# Fitting a minibinder to a DUF1330 protein

How does a binder cover an oily patch when charged side chains stand all around it? That is the problem on this bacterial DUF1330 domain-containing protein, whose helices present methionine, isoleucine and valine beside glutamate and lysine. Burying carbon pays, while stripping water from an unpaired charge costs.

The target: MVSFSPAAFEAFLAEDDDSAVVMLNLLRFAPDGGRERYLEYLQMAKPILARFGAKILFGGDGLPVLTTGQAQGWDAAVLVQYPRRAAFKSMVDDPEYQIAFKVGEAAIADIVLQPLRHIEGGV

The starting 78-residue minibinder: MSEIERLKEEAVELAKKYPDYDPFYKVLKKIDVNDPRFLLFVELLYLYVRQKKPLSEDERKIEEIAKRLIELVRKRNA

Computed backbone of the complex, before any changes:
């Protein structure tokens, strides 16, 4: 089971510069219907996410990994933009989001949650 | 007290007993059954409990209550 690193989360919030942040979610689904449960959860969670200004920028199914050295790739990737790091914290602390998180957590075998800062001119 | 309200209170009392259900307890104990978000939270409770294996006796009750609440609220809103 994967959880937040308290030290990493604290540092992330301390460096908040009031600019938008994008959260990369790399997902591996639980066996026995995890993908389907995650998709159900996501539909139900969208209005909760929207209350905090979260926007899903991209969601995609993982295709086979192309590089060597990995045991396996990821089943899905989702990019979610938050208007500020504080908005992400407010969402994480919200009791309604915590319900959605319990459901989503049960559908997932593994996750990377990687904050990304937009780089001007990068794409 | 309506059947919907009675079932909600029963689910709240069951959820209160277990740390795993604390987020559901905290929201459901405060929410009015006529709140437009009530159905969403009951649906999430149902999705959560039905995927657990094995279910305890109390969790079987939670699953049954959540399923019944979904039916009743959808009928009321139709």
């Amino acid at each position: 089971m994967v959880s937040f690193s308290p030290a990493a989360f604290e540092a992330f919030l301390a460096e908040d510069d009031d600019s938008a942040v994008v959260m990369l979610n790399l997902l591996r689904f639980a066996p026995d219907g995890g993908r389907e449960r995650y998709l159900e959860y996501l539909q139900m969670a969208k209005p909760i996410l929207a209350r905090f200004g979260a926007k899903i920028l991209f969601g995609g199914d993982g295709l086979p990994v192309l590089t060597t050295g990995q045991a396996q790739g990821w089943d899905a990737a989702v990019l979610v933009q938050y208007p500020r790091r504080a908005a992400f914290k407010s969402m994480v602390d919200d009791p309604e989001y915590q319900i959605a998180f319990k459901v989503g957590e049960a559908a997932i075998a593994d996750i990377v949650l990687q904050p990304l800062r937009h780089i001007e001119g990068g794409v | 007290m309506s059947e919907i309200e009675r079932l909600k209170e029963e689910a709240v009392e069951l959820a209160k007993k277990y740390p795993d259900y604390d987020p559901f307890y905290k929201v459901l104990k405060k929410i009015d059954v006529n709140d437009p978000r009530f159905l969403l939270f009951v649906e999430l409770l149902y999705l959560y409990v039905r995927q657990k294996k094995p279910l305890s006796e109390d969790e079987r009750k939670i699953e049954e209550i959540a399923k019944r609440l979904i039916e009743l609220v959808r009928k009321r809103n139709a």

Every structure and binding effect here is computed, and none is measured. Each design is compared with the parent sequence, the best one so far, and only improvements are carried forward.

## 1. Y48→Q

Is the Y48→Q binder a weaker or stronger partner for the target?

Result: Much weaker, by prediction. Binder Y48 rests against target K102 and V103, and with glutamine no reliable pose emerges. The ring probably supplies a surface that the amide cannot.

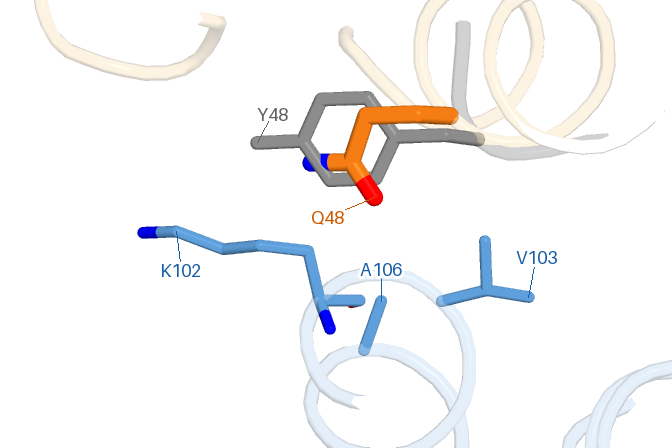
Y48→Q, with the old side chain gray, the new one orange, and target K102, V103 and A106 blue. In every panel, a dashed line is a polar contact in that particular model; some don't hold up in repeat predictions, and the text doesn't count them.

## 2. D20→F

Does D20→F give better affinity than the parent sequence has?

Result: No, far poorer predicted affinity. Binder loop residue D20 forms a salt bridge with target K102. Phenylalanine cannot pair that charge, which may be why the placement becomes uncertain.

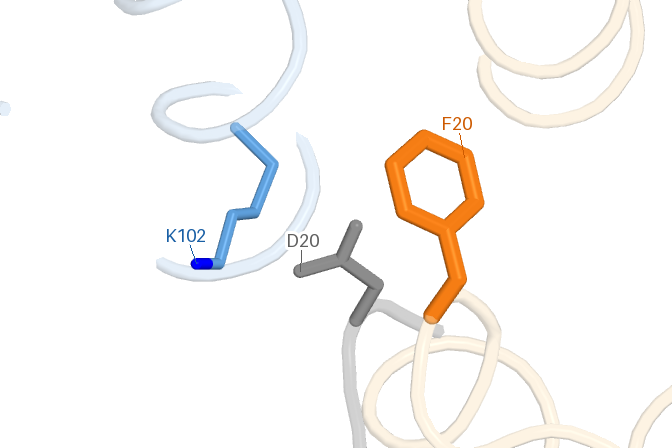
D20→F beside target K102.

## 3. V27→I

Does V27→I reduce affinity?

Result: Yes, computed affinity decreases. Either side chain, on binder helix 2, touches target P95, E96 and I99, and binder Q51 even gains a hydrogen bond to target R37. The contacts leave the loss unexplained.

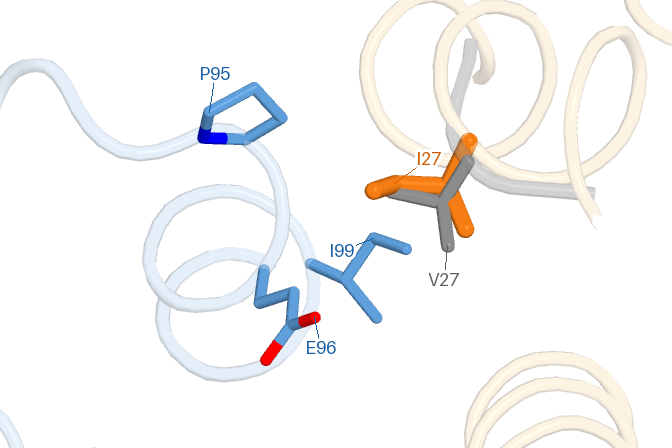
V27→I with target P95, E96 and I99.

## 4. F41→L

Does binding survive F41→L intact?

Result: No, it is predicted to weaken. F41, on binder helix 3, lies against target E96 and I99, whereas leucine only grazes I99. New hydrogen bonds from binder Q51 apparently cannot repay the lost packing.

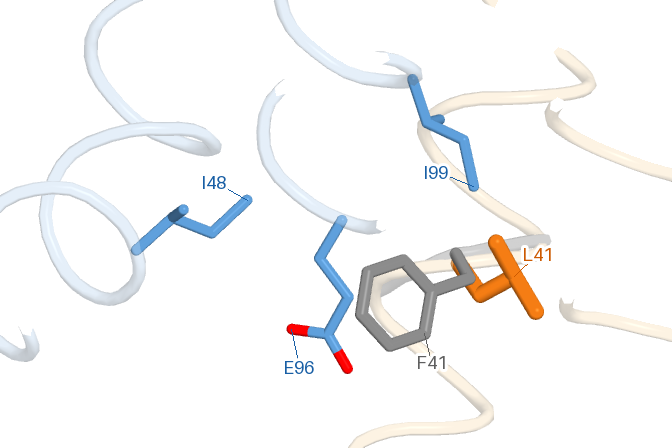
F41→L with target I48, E96 and I99.

## 5. L40→W

Does L40→W make a weaker or stronger partner?

Result: Weaker, as modelled. Tryptophan keeps this helix 3 position against target M44 and I48 and also reaches E96, while binder V27 loses E96. The larger ring may disturb neighbouring packing.

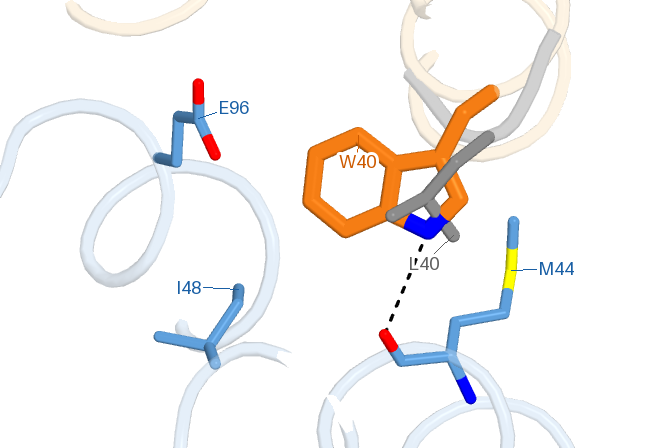
L40→W with target M44, I48 and E96.

## 6. Y48→D

Does Y48→D improve on the parent sequence?

Result: No, expected affinity is far poorer. Aspartate could in principle pair with target K102, yet no dependable pose appears. Losing the ring's contact with target K102 and V103 is again a plausible cause.

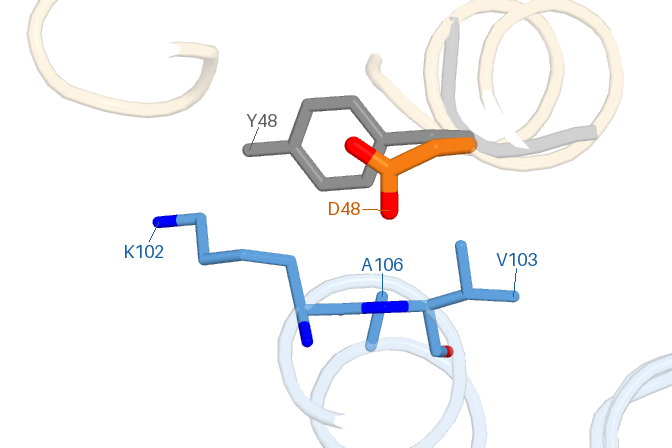
Y48→D laid onto the earlier pose, with target K102, V103 and A106.

## 7. L44→Q

Does L44→Q lower affinity?

Result: No, predicted affinity increases. On helix 3, glutamine keeps leucine's contacts with target M44 and I99 but loses V103. Binder P23 and K26 now reach target P95, and binder D20 trades its salt bridge to target K102 for a backbone hydrogen bond. The gain may come from this resettling. Q44 enters the parent sequence.

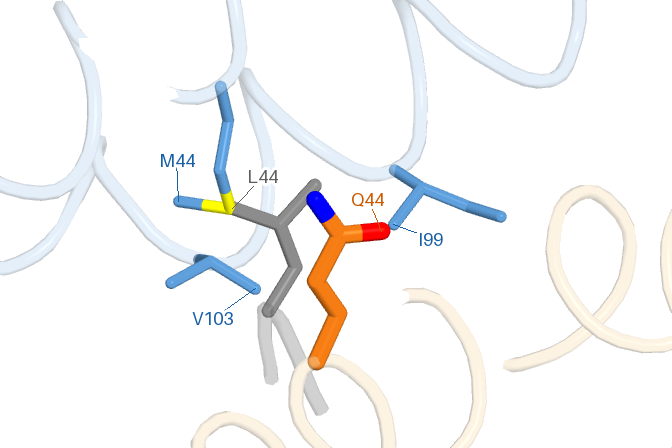
L44→Q with target M44, I99 and V103.

## 8. P23→N, F24→M, K26→L, L47→N

Does binding survive these four changes intact?

Result: No, modelled binding weakens sharply, with no trustworthy pose. In the parent sequence, the three helix 2 residues cover target P95, Q98, I99 and K102, and binder L47 meets target V103. No single change can be blamed.

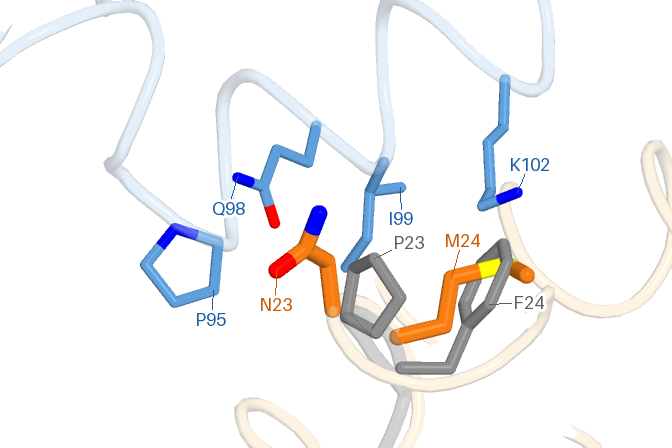
P23→N and F24→M laid onto the earlier pose, with target P95, Q98, I99 and K102.

## 9. V27→L, R37→M, F41→Y, Q51→E

Is this design a weaker or stronger partner?

Result: Far weaker, the prediction says, and its placement is unclear. It removes binder R37's salt bridge to target E96 and alters two residues resting on target I99, while binder Q51 has little contact to lose. The effects cannot be separated.

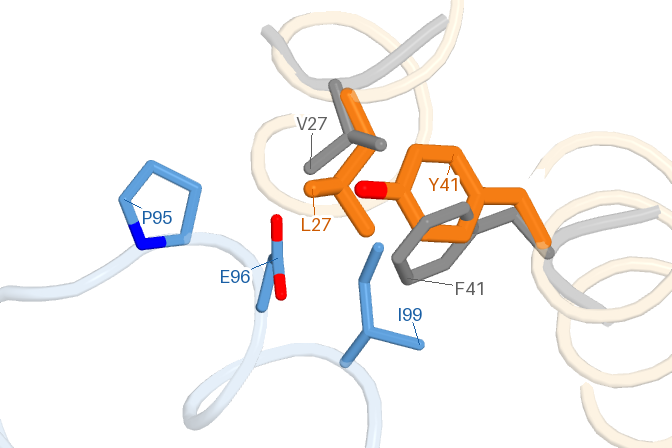
V27→L and F41→Y laid onto the earlier pose, with target P95, E96 and I99.

## 10. Y48→E

Does Y48→E give better affinity than the parent sequence has?

Result: No, much poorer computed affinity. Like tyrosine, glutamate touches target K102, but it forms no salt bridge. The binder shifts, its R37 gaining target M44 while its D20 and P23 lose contacts with target K102.

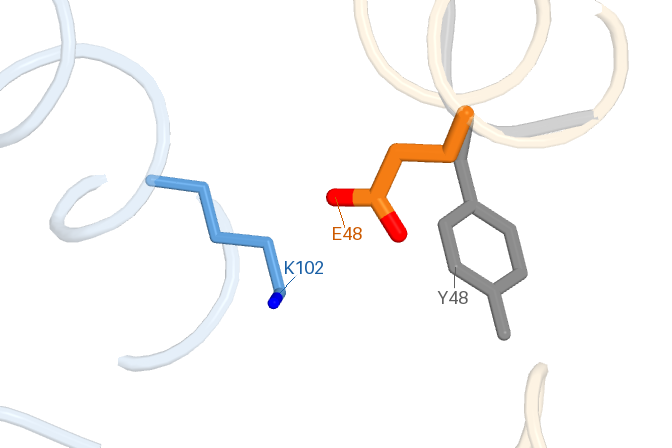
Y48→E beside target K102, with the old binder laid onto the new pose.

## 11. P23→V, Y48→E

Do P23→V and Y48→E together reduce affinity?

Result: No, affinity is predicted to increase. The pose shifts, and binder E48 now forms a salt bridge with target K102. Valine keeps proline's contacts with target P95 and Q98 and exchanges K102 for I99, while binder R37 hydrogen-bonds to the backbone of target M44.

Only V23 separates this from design 10, so it makes the difference when E48 is present, perhaps by letting the charges align. Its effect alone is untested. Both changes join the parent sequence.

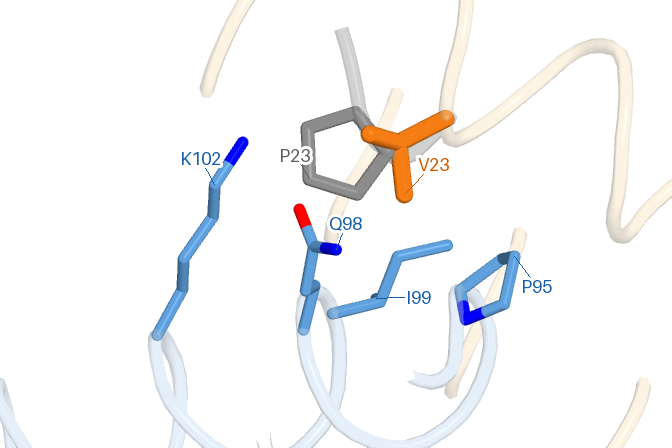
P23→V with target P95, Q98, I99 and K102.

## 12. V27→P, F41→Q

Does binding withstand V27→P with F41→Q?

Result: No, predicted binding falls steeply, leaving no convincing pose. Both original residues cover target E96 and I99. Proline may distort helix 2, and glutamine lacks the ring; either could be responsible.

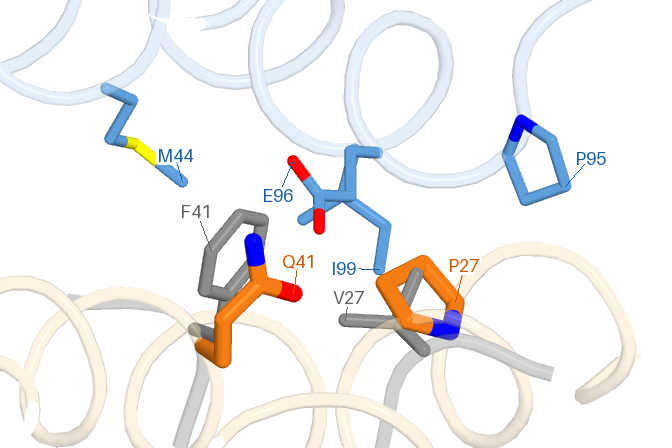
F41→Q and V27→P laid onto the earlier pose, with target M44, P95, E96 and I99.

## 13. V23→P, L40→I, F41→L, Q44→F

Do these changes make a weaker or stronger partner?

Result: Much weaker, as computed, with no settled placement. Binder V23, F41 and Q44 surround target I99, and binder L40 meets target E40, Q43 and M44. Restoring P23 beside E48 recalls design 10, though no change is isolated here.

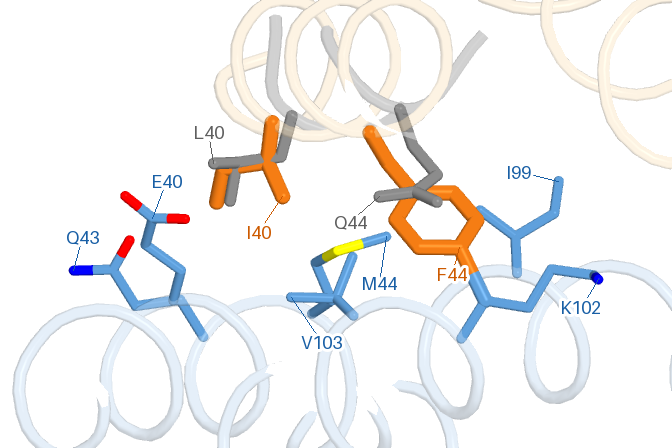
Q44→F and L40→I with target E40, Q43, M44, I99, K102 and V103.

## 14. F41→Y

Does F41→Y improve affinity over the parent sequence?

Result: No, predicted affinity is far poorer. The ring keeps target M44 and I99 but loses E96, and binder R37 loses its hydrogen bond to the target backbone. The added hydroxyl probably fits badly here.

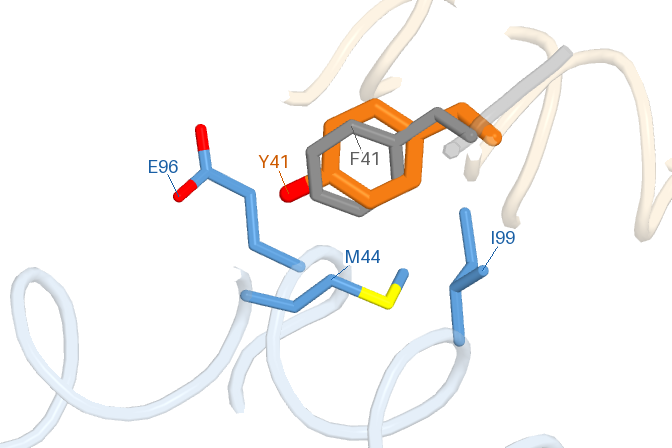
F41→Y with target M44, E96 and I99.

## 15. L28→F, E43→K, L47→E, P54→E

Does this combination reduce affinity?

Result: No, modelled affinity increases. Binder E43 sits near the like-charged target E40, and lysine turns that repulsion into a salt bridge. The other three positions make no lasting target contact before or after. The charge reversal is a plausible explanation but is not tested alone. All four enter the parent sequence.

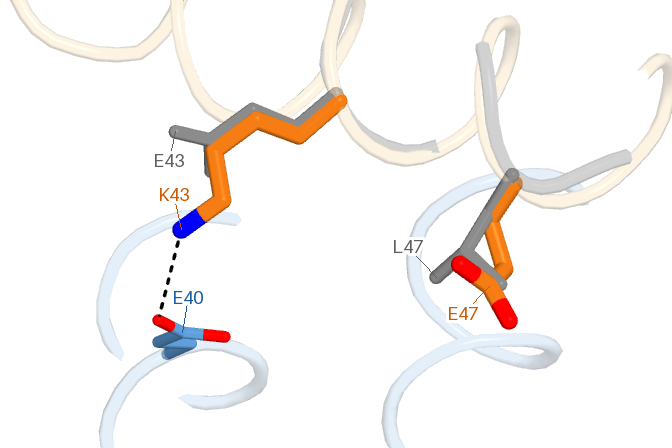
E43→K and L47→E with target E40.

## 16. R37→H, E48→D

Does binding survive R37→H and E48→D intact?

Result: No, it is expected to weaken greatly. Aspartate retains the salt bridge to target K102. Histidine loses arginine's bridge to target E96, and its hydrogen bond moves from the backbone of target M44 to Q43. That casts suspicion on histidine without clearing aspartate.

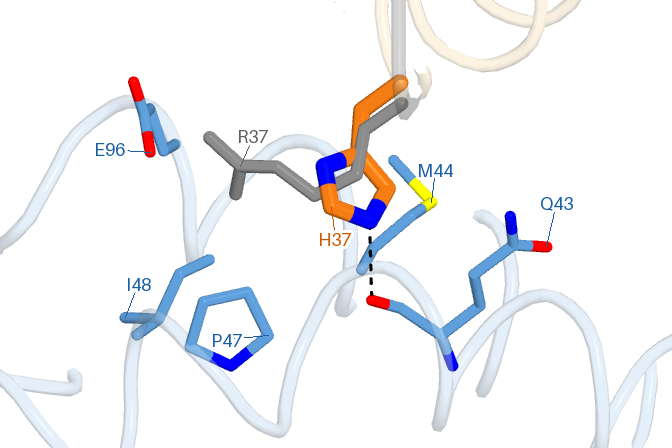
R37→H with target Q43, M44, P47, I48 and E96.

## 17. Q44→L

Is the Q44→L binder a weaker or stronger partner?

Result: Far weaker, by prediction. Glutamine lies against target I99 and V103, while leucine yields no reliable pose. This agrees with design 7, although such oily neighbours do not explain the preference.

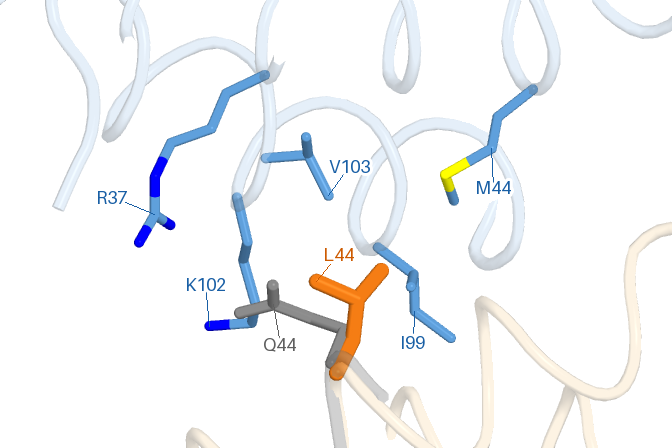
Q44→L with target R37, M44, I99, K102 and V103.

## What does this target want?

Design 15 is the best overall, with a confidently modelled interface and far better predicted binding than the start. It carries P23→V, L28→F, E43→K, L44→Q, L47→E, Y48→E and P54→E.

Its sequence: MSEIERLKEEAVELAKKYPDYDVFYKVFKKIDVNDPRFLLFVKQLYEEVRQKKELSEDERKIEEIAKRLIELVRKRNA

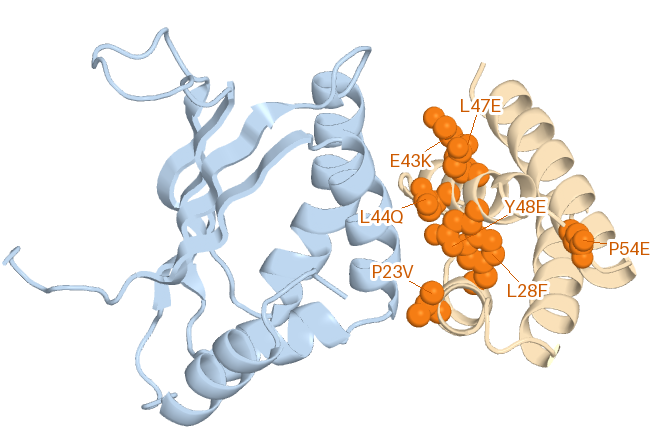
The final complex, with the target pale blue, the binder pale orange, and side chains that differ from the start as orange spheres.

The predictions favor a nonpolar cluster of binder V23, F24, V27 and F41 around target I99, with binder L40 against target M44. The fit appears exacting: isoleucine at binder position 27, tryptophan at 40, and leucine or tyrosine at 41 each do worse. At binder position 44, glutamine is favored over leucine.

Around that cluster, they favor long, oppositely charged partners: binder R37 for target E96, binder K43 for target E40, and binder E48 for target K102, though the support comes from combined changes. E48 is favored only alongside V23; with P23, tyrosine beats every replacement tried at 48. The predictions therefore argue against adding bulk to the cluster, and against trading a packed ring for a charge unless the pose lets that charge pair.